The target is a SnoaL-like domain-containing protein from Streptomyces.

Target sequence: MDDTPAHVVEAAFRHYRSQDREAALPLYADDFTFTSPQDDHIDKAAFFERCFPTADRLTEQRLLHVTPADQEVVFAHYEYELTTGERHRNVEAITVRDGLIREVQVFFGGKV

Starting minibinder sequence: SSIEATIEHLERQRVELERELREAEEEAANGDDSDALRARIDQLKFMLDDAEYRLKKAREAERAQ

The predicted pose of the binder on its target:
Amino acid sequence: MDDTPAHVVEAAFRHYRSQDREAALPLYADDFTFTSPQDDHIDKAAFFERCFPTADRLTEQRLLHVTPADQEVVFAHYEYELTTGERHRNVEAITVRDGLIREVQVFFGGKV
Amino acid sequence: SSIEATIEHLERQRVELERELREAEEEAANGDDSDALRARIDQLKFMLDDAEYRLKKAREAERAQ
């Protein structure tokens, strides 16, 4: 139960917010890939160098829905507020297999 | 890859986004008032700001090494 795909995803969001790299790293598979409008299947090392350290740009992040779509895929729908006061929203499609995050795809939803 | 390679990659991304944003803003200044162009400009601004923030963090990490 504690290692369900949804719980793994929720833990990843918590560790991102707290910038706890040591706790976050073991949640991700060694062959992990990350894709966003700016990143094309970058690997785990690149993700943790380029993307993970950006949490202090956010003054708030609200995880609205964490919804299993099938046995391995979870959709995370969330809003966030930037230090500028602007609010934005995203969806992430997250593949969790064997208790590990193996792929994340980020879709920017624009301003709220 | 190394933090130096990450910085080079992000700098290249920033330059390309700056060019795309300049071009989109020129289209608007030339009279294109479409919702599609406005949405594209907003998205380019967001992506550019994100790339600049990632650069800031990568450079901080490089200086700490």

All structures and binding outcomes here are computed predictions, and none has been checked by experiment.

## F46E

What does F46E do in the second helix of the starting binder, our first template? Predicted affinity decreases. The binder's Phe46 rests against the target's Tyr80, His88 and Phe108, whereas the glutamate mutant cannot be placed reliably. A charged carboxylate is probably a poor substitute for a ring in this aromatic patch. The template keeps Phe46.

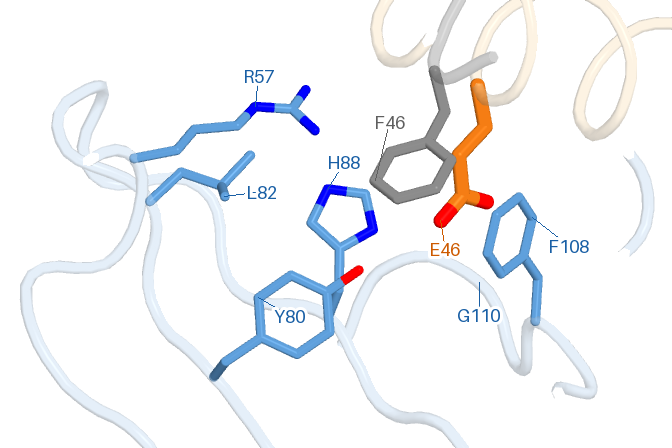
F46E is shown near the target's Tyr80, His88 and Phe108, with the old side chain gray, the new one orange and target residues blue. Dashes in these pictures mark polar contacts in a single prediction; the text follows the consensus of the predictions, so the two can differ.

## H9R

How does H9R, in the binder's first helix, compare? It scores below the template. His9 lies against the target's Arg50, and with arginine in its place the binding mode becomes uncertain. Repulsion between neighboring positive charges is a plausible cause, and His9 stays.

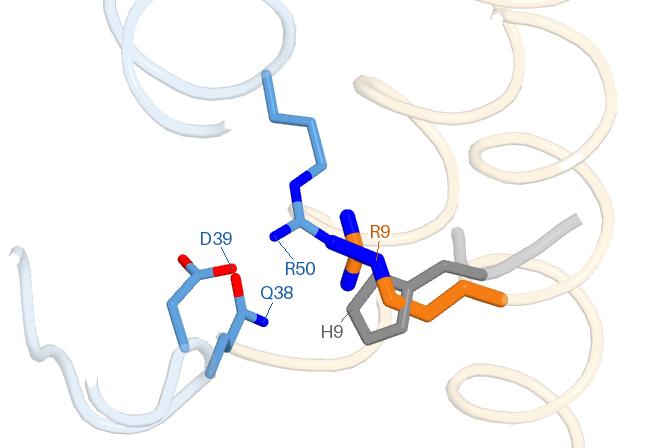
H9R is shown with the target's Gln38, Asp39 and Arg50.

## D49Y

What follows from D49Y in the second helix? Predicted binding is greatly improved. The binder's Asp49 only grazes the target's Arg57, but tyrosine packs against Arg57, Leu82 and Thr84 and hydrogen-bonds to Thr83. The ring appears to cover surface that aspartate leaves unused.

Elsewhere, the binder's Ile3 gains packing and a backbone hydrogen bond with the target's Glu49, while its Asp50 stops packing against Arg57. This mutant becomes the template.

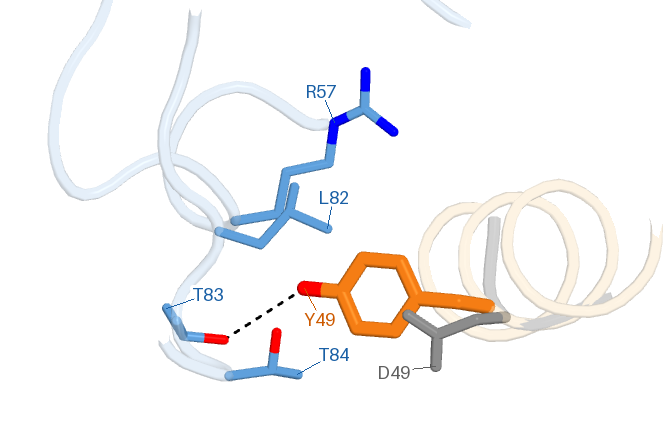
D49Y is shown with the target's Arg57, Leu82, Thr83 and Thr84.

## S2K

Does S2K, in the loop at the binder's N-terminus, matter? The mutation is predicted to diminish binding. Ser2 hydrogen-bonds to the target's Glu49, while lysine merely leans on it, forming no salt bridge despite the opposite charge. The binder's Ile3 also loses its hold on Glu49, suggesting that the longer side chain unsettles this end. Ser2 is retained.

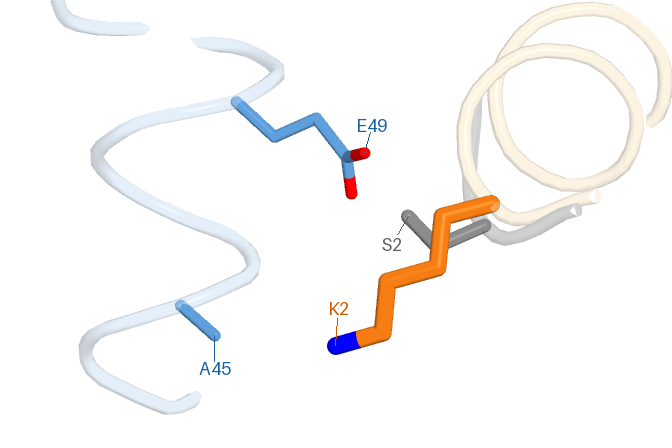
S2K is shown with the target's Ala45 and Glu49.

## Y49F

What happens when Y49F removes the hydroxyl from the binder's Tyr49? Predicted binding is essentially unchanged. Phenylalanine still packs against the target's Arg57, Leu82 and Thr84, although the hydrogen bond to Thr83 disappears and the binder's Tyr53 loses touch with Thr54. Ring packing therefore seems to supply most of the benefit at this position. The template keeps tyrosine.

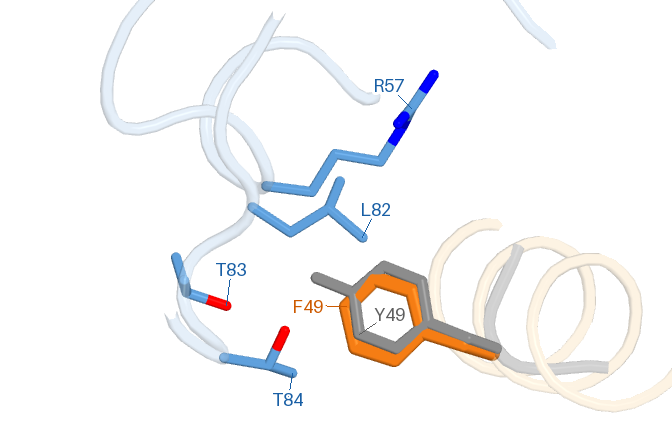
Y49F is shown with the target's Arg57, Leu82, Thr83 and Thr84.

## A51W

How does the second helix respond to A51W? The mutant scores below the template. The binder's Ala51 hardly reaches the target's Gln38, and tryptophan does pack against it. However, the binder's Gln13 loses its hydrogen bond to the Gln38 backbone, and Met47 comes away from the target's Pro37 and Phe108. The added bulk may displace more useful contacts, and the mutation is dropped.

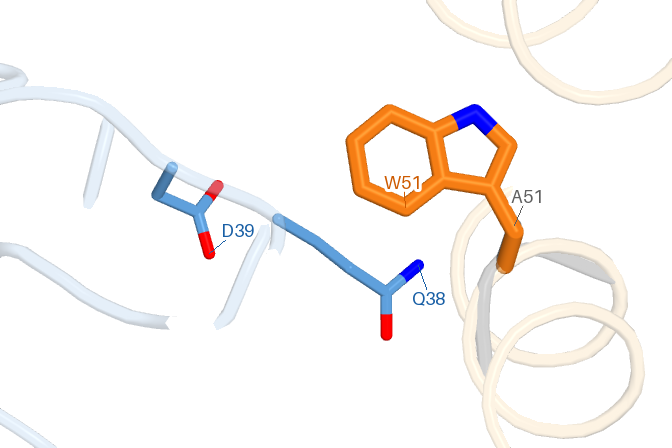
A51W is shown with the target's Gln38 and Asp39.

## A51L

And what about A51L at the same binder position? Predicted affinity decreases here too. Like alanine, leucine only brushes the target's Gln38, so the contacts do not explain the decline. Together with the tryptophan result, it suggests a preference for a small residue, and Ala51 remains.

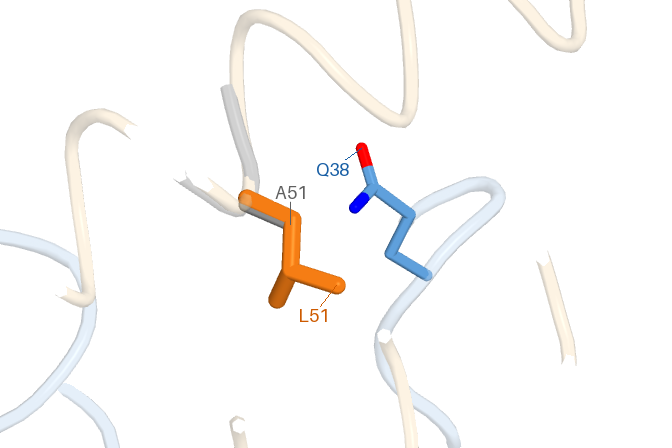
A51L is shown beside the target's Gln38.

## T6S

What is the effect of T6S in the first helix? It is predicted to boost binding. The binder's Thr6 packs against the target's Glu49 and Arg50 and hydrogen-bonds to Glu49. Serine preserves all of this and adds a hydrogen bond to Arg50. Shedding the methyl group may let the hydroxyl settle better between these charged residues. Ser6 joins Tyr49 in the template.

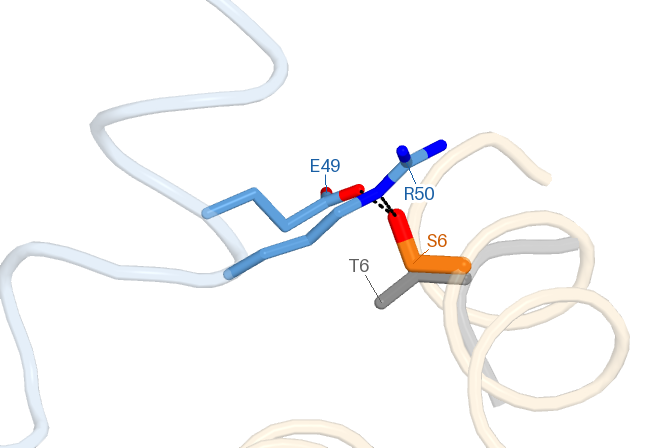
T6S is shown with the target's Glu49 and Arg50.

## I3N

Where does I3N, early in the first helix, leave the binder? Predicted binding is reduced. Ile3 packs against the target's Glu49 and hydrogen-bonds to it through the backbone, whereas asparagine makes only glancing contact. The nonpolar side chain may help hold that backbone in position, and Ile3 is kept.

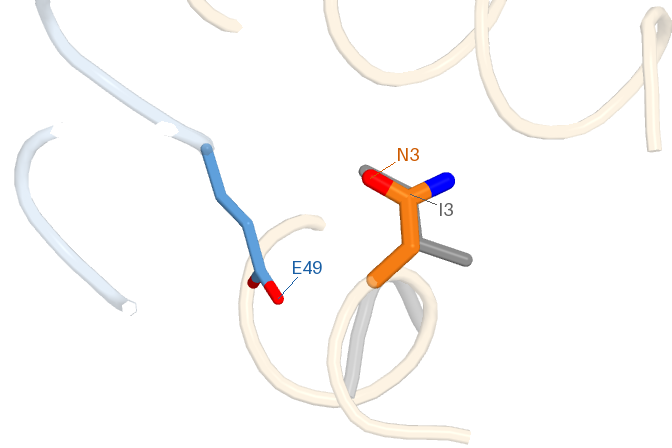
I3N is shown beside the target's Glu49.

## R54L

How does R54L, in the second helix, fare? It scores far below the template. The binder's Arg54 forms a salt bridge with the target's Asp39 and packs against Arg50. The leucine mutant has no dependable modelled position on the target, plausibly because a shorter, uncharged side chain cannot replace the ion pair. Arg54 stays.

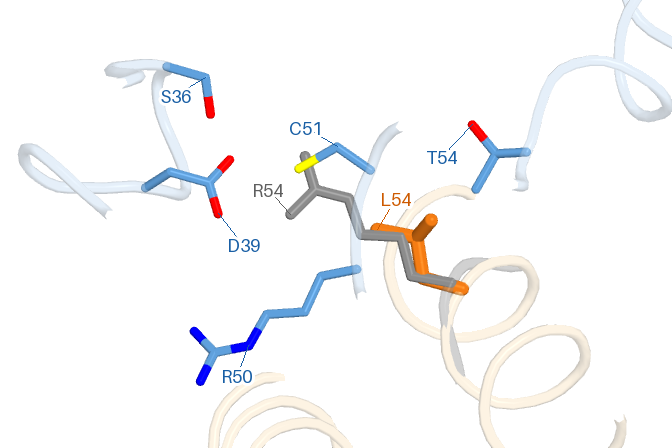
R54L is overlaid on the template's pose, near the target's Asp39, Arg50 and Thr54.

## S6H

What does S6H change in the first helix? Predicted affinity decreases sharply. Histidine still touches the target's Arg50 but lacks the hydrogen bonds that the binder's Ser6 makes to Glu49 and Arg50. Nearby, the binder's Ile3 parts from Glu49 and its His9 from Arg50.

New hydrogen bonds from the binder's Asp50 to Gln38 and from its Tyr53 to the Arg57 backbone do not compensate. The ring is probably too large for a site that favors serine even over threonine, so Ser6 remains.

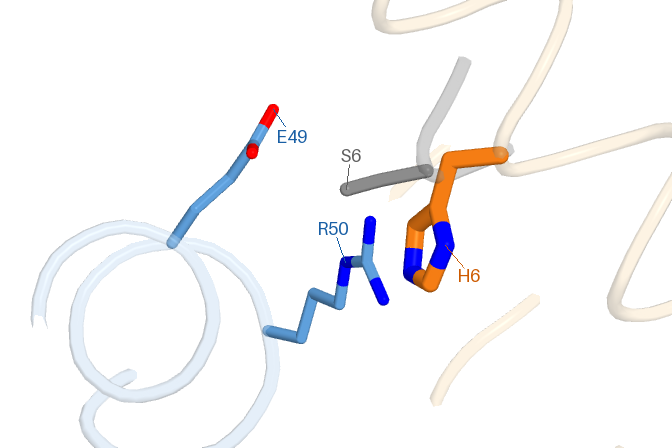
S6H is shown with the target's Glu49 and Arg50.

## D50N

What comes of D50N in the second helix? This mutant scores above the template. The binder's Asp50 forms a salt bridge with the target's Arg57, while asparagine hydrogen-bonds to Gln38 instead. The binder's Tyr53 also stops packing against Thr54. The contacts alone do not explain the gain, though a neutral amide may cost less to shield from water than a carboxylate. Asn50 is carried into the template.

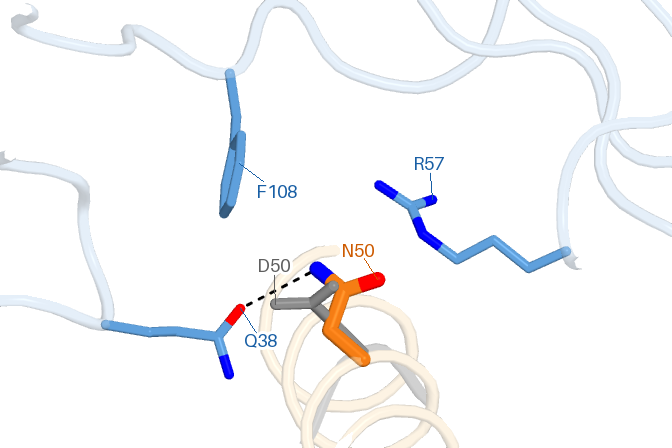
D50N is shown with the target's Gln38, Arg57 and Phe108.

## D42Y

Does D42Y, earlier in the second helix, make a difference? Yes, predicted binding is reduced. The binder's Asp42 packs against the target's Lys111 and forms a salt bridge with it. Tyrosine keeps the packing and also rests against and hydrogen-bonds to His88, but gives up the charge pairing. That pairing seems worth more than the added contact, and Asp42 is retained.

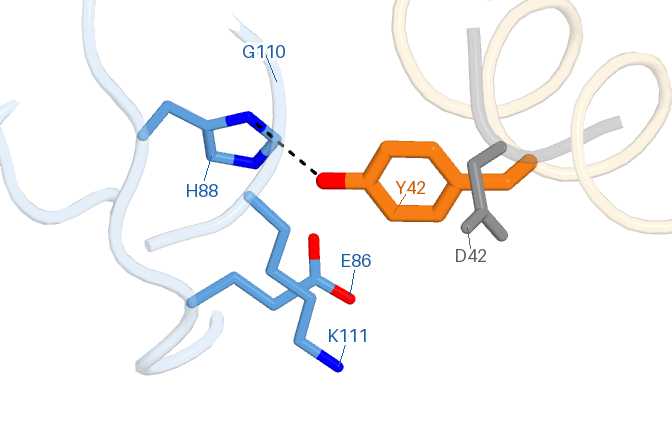
D42Y is shown with the target's Glu86, His88 and Lys111.

## R54E

What happens when R54E reverses the charge of the binder's Arg54? The mutation is predicted to diminish binding. Glutamate packs against the target's Arg50 and Thr54, but puts a negative charge beside Asp39, where arginine makes a salt bridge. The binder's Tyr49 also loses its hydrogen bond to Thr83.

The binder's His9 gains a hydrogen bond to Arg50, while its Asn50 and Tyr53 gain packing against Gln38 and Thr54, respectively. These apparently cannot offset the lost attraction, so arginine stays.

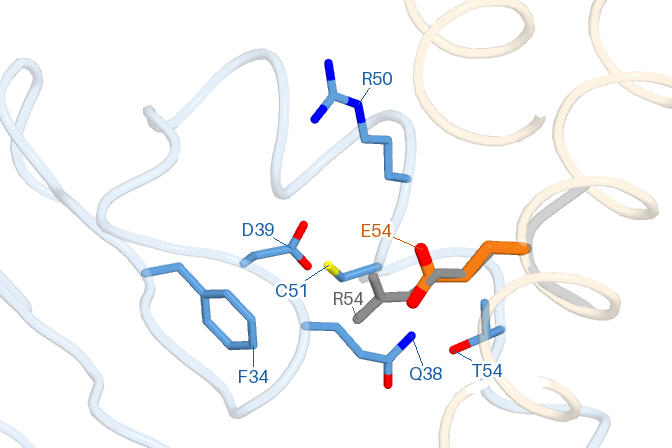
R54E is shown with the target's Asp39, Arg50 and Thr54.

## R54Y

How does R54Y compare at this binder position? Predicted affinity decreases steeply. Tyrosine lies against the target's Thr54, without arginine's salt bridge to Asp39 or its packing against Arg50. The binder's Ser6 also stops packing against Glu49 and Arg50. Leucine, glutamate and tyrosine all lack the positive charge, which points to the Asp39 pairing as their shared loss. The template keeps Arg54.

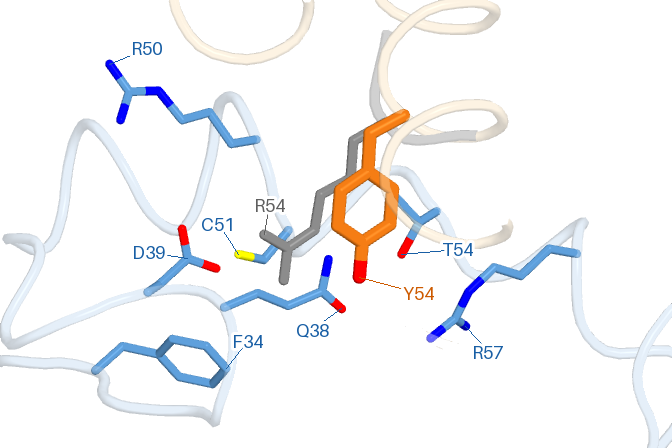
R54Y is shown with the target's Asp39, Arg50 and Thr54.

## Q13F

What does Q13F do in the first helix? Predicted binding is greatly reduced. The binder's Gln13 hydrogen-bonds to the backbone of the target's Gln38, and the phenylalanine mutant yields no trustworthy complex. Its ring cannot make that bond and may also crowd the target's loop. Gln13 is kept.

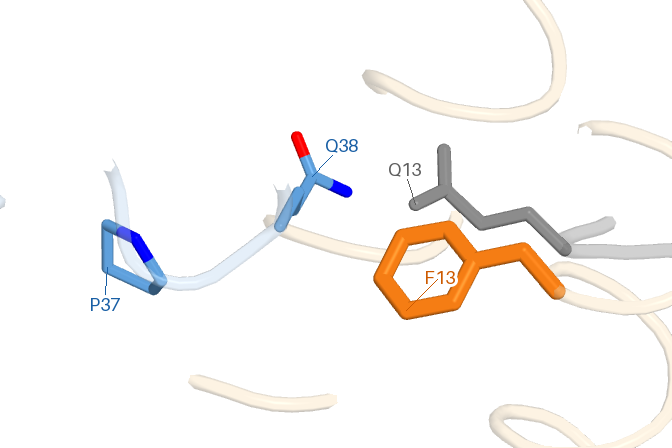
Q13F is shown with the target's Pro37 and Gln38.

## The resulting binder

The best design combines T6S, D49Y and D50N. It scores far above the starting binder, and its interface is predicted with confidence.

Final sequence: SSIEASIEHLERQRVELERELREAEEEAANGDDSDALRARIDQLKFMLYNAEYRLKKAREAERAQ

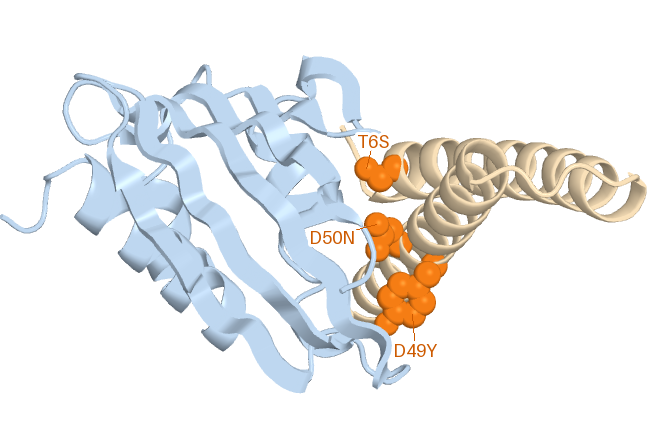
The final complex has the target in pale blue and the binder in pale orange, with orange spheres marking the side chains changed by T6S, D49Y and D50N.

## What does this target want from a binder?

On the binder's second helix, the predictions favor aromatic rings at position 46, against the target's Tyr80, Leu82, His88 and Phe108, and at position 49, where tyrosine or phenylalanine covers Arg57, Leu82 and Thr84. They favor Arg54 opposite the target's Asp39, Asp42 opposite Lys111, and neutral Asn50 beside Gln38. The binder's Met47, Tyr53 and Lys57 also line the modelled interface, but are untested by mutation.

In and just before the first helix, the predictions favor small hydroxyl-bearing Ser2 and Ser6, nonpolar Ile3 and His9 around the target's Glu49 and Arg50, with Gln13 bonding to the Gln38 backbone.

They disfavor added bulk at binder positions 2, 6 and 51, asparagine at 3, arginine at 9, phenylalanine at 13, glutamate at 46, and giving up the matching charge at 42 or 54.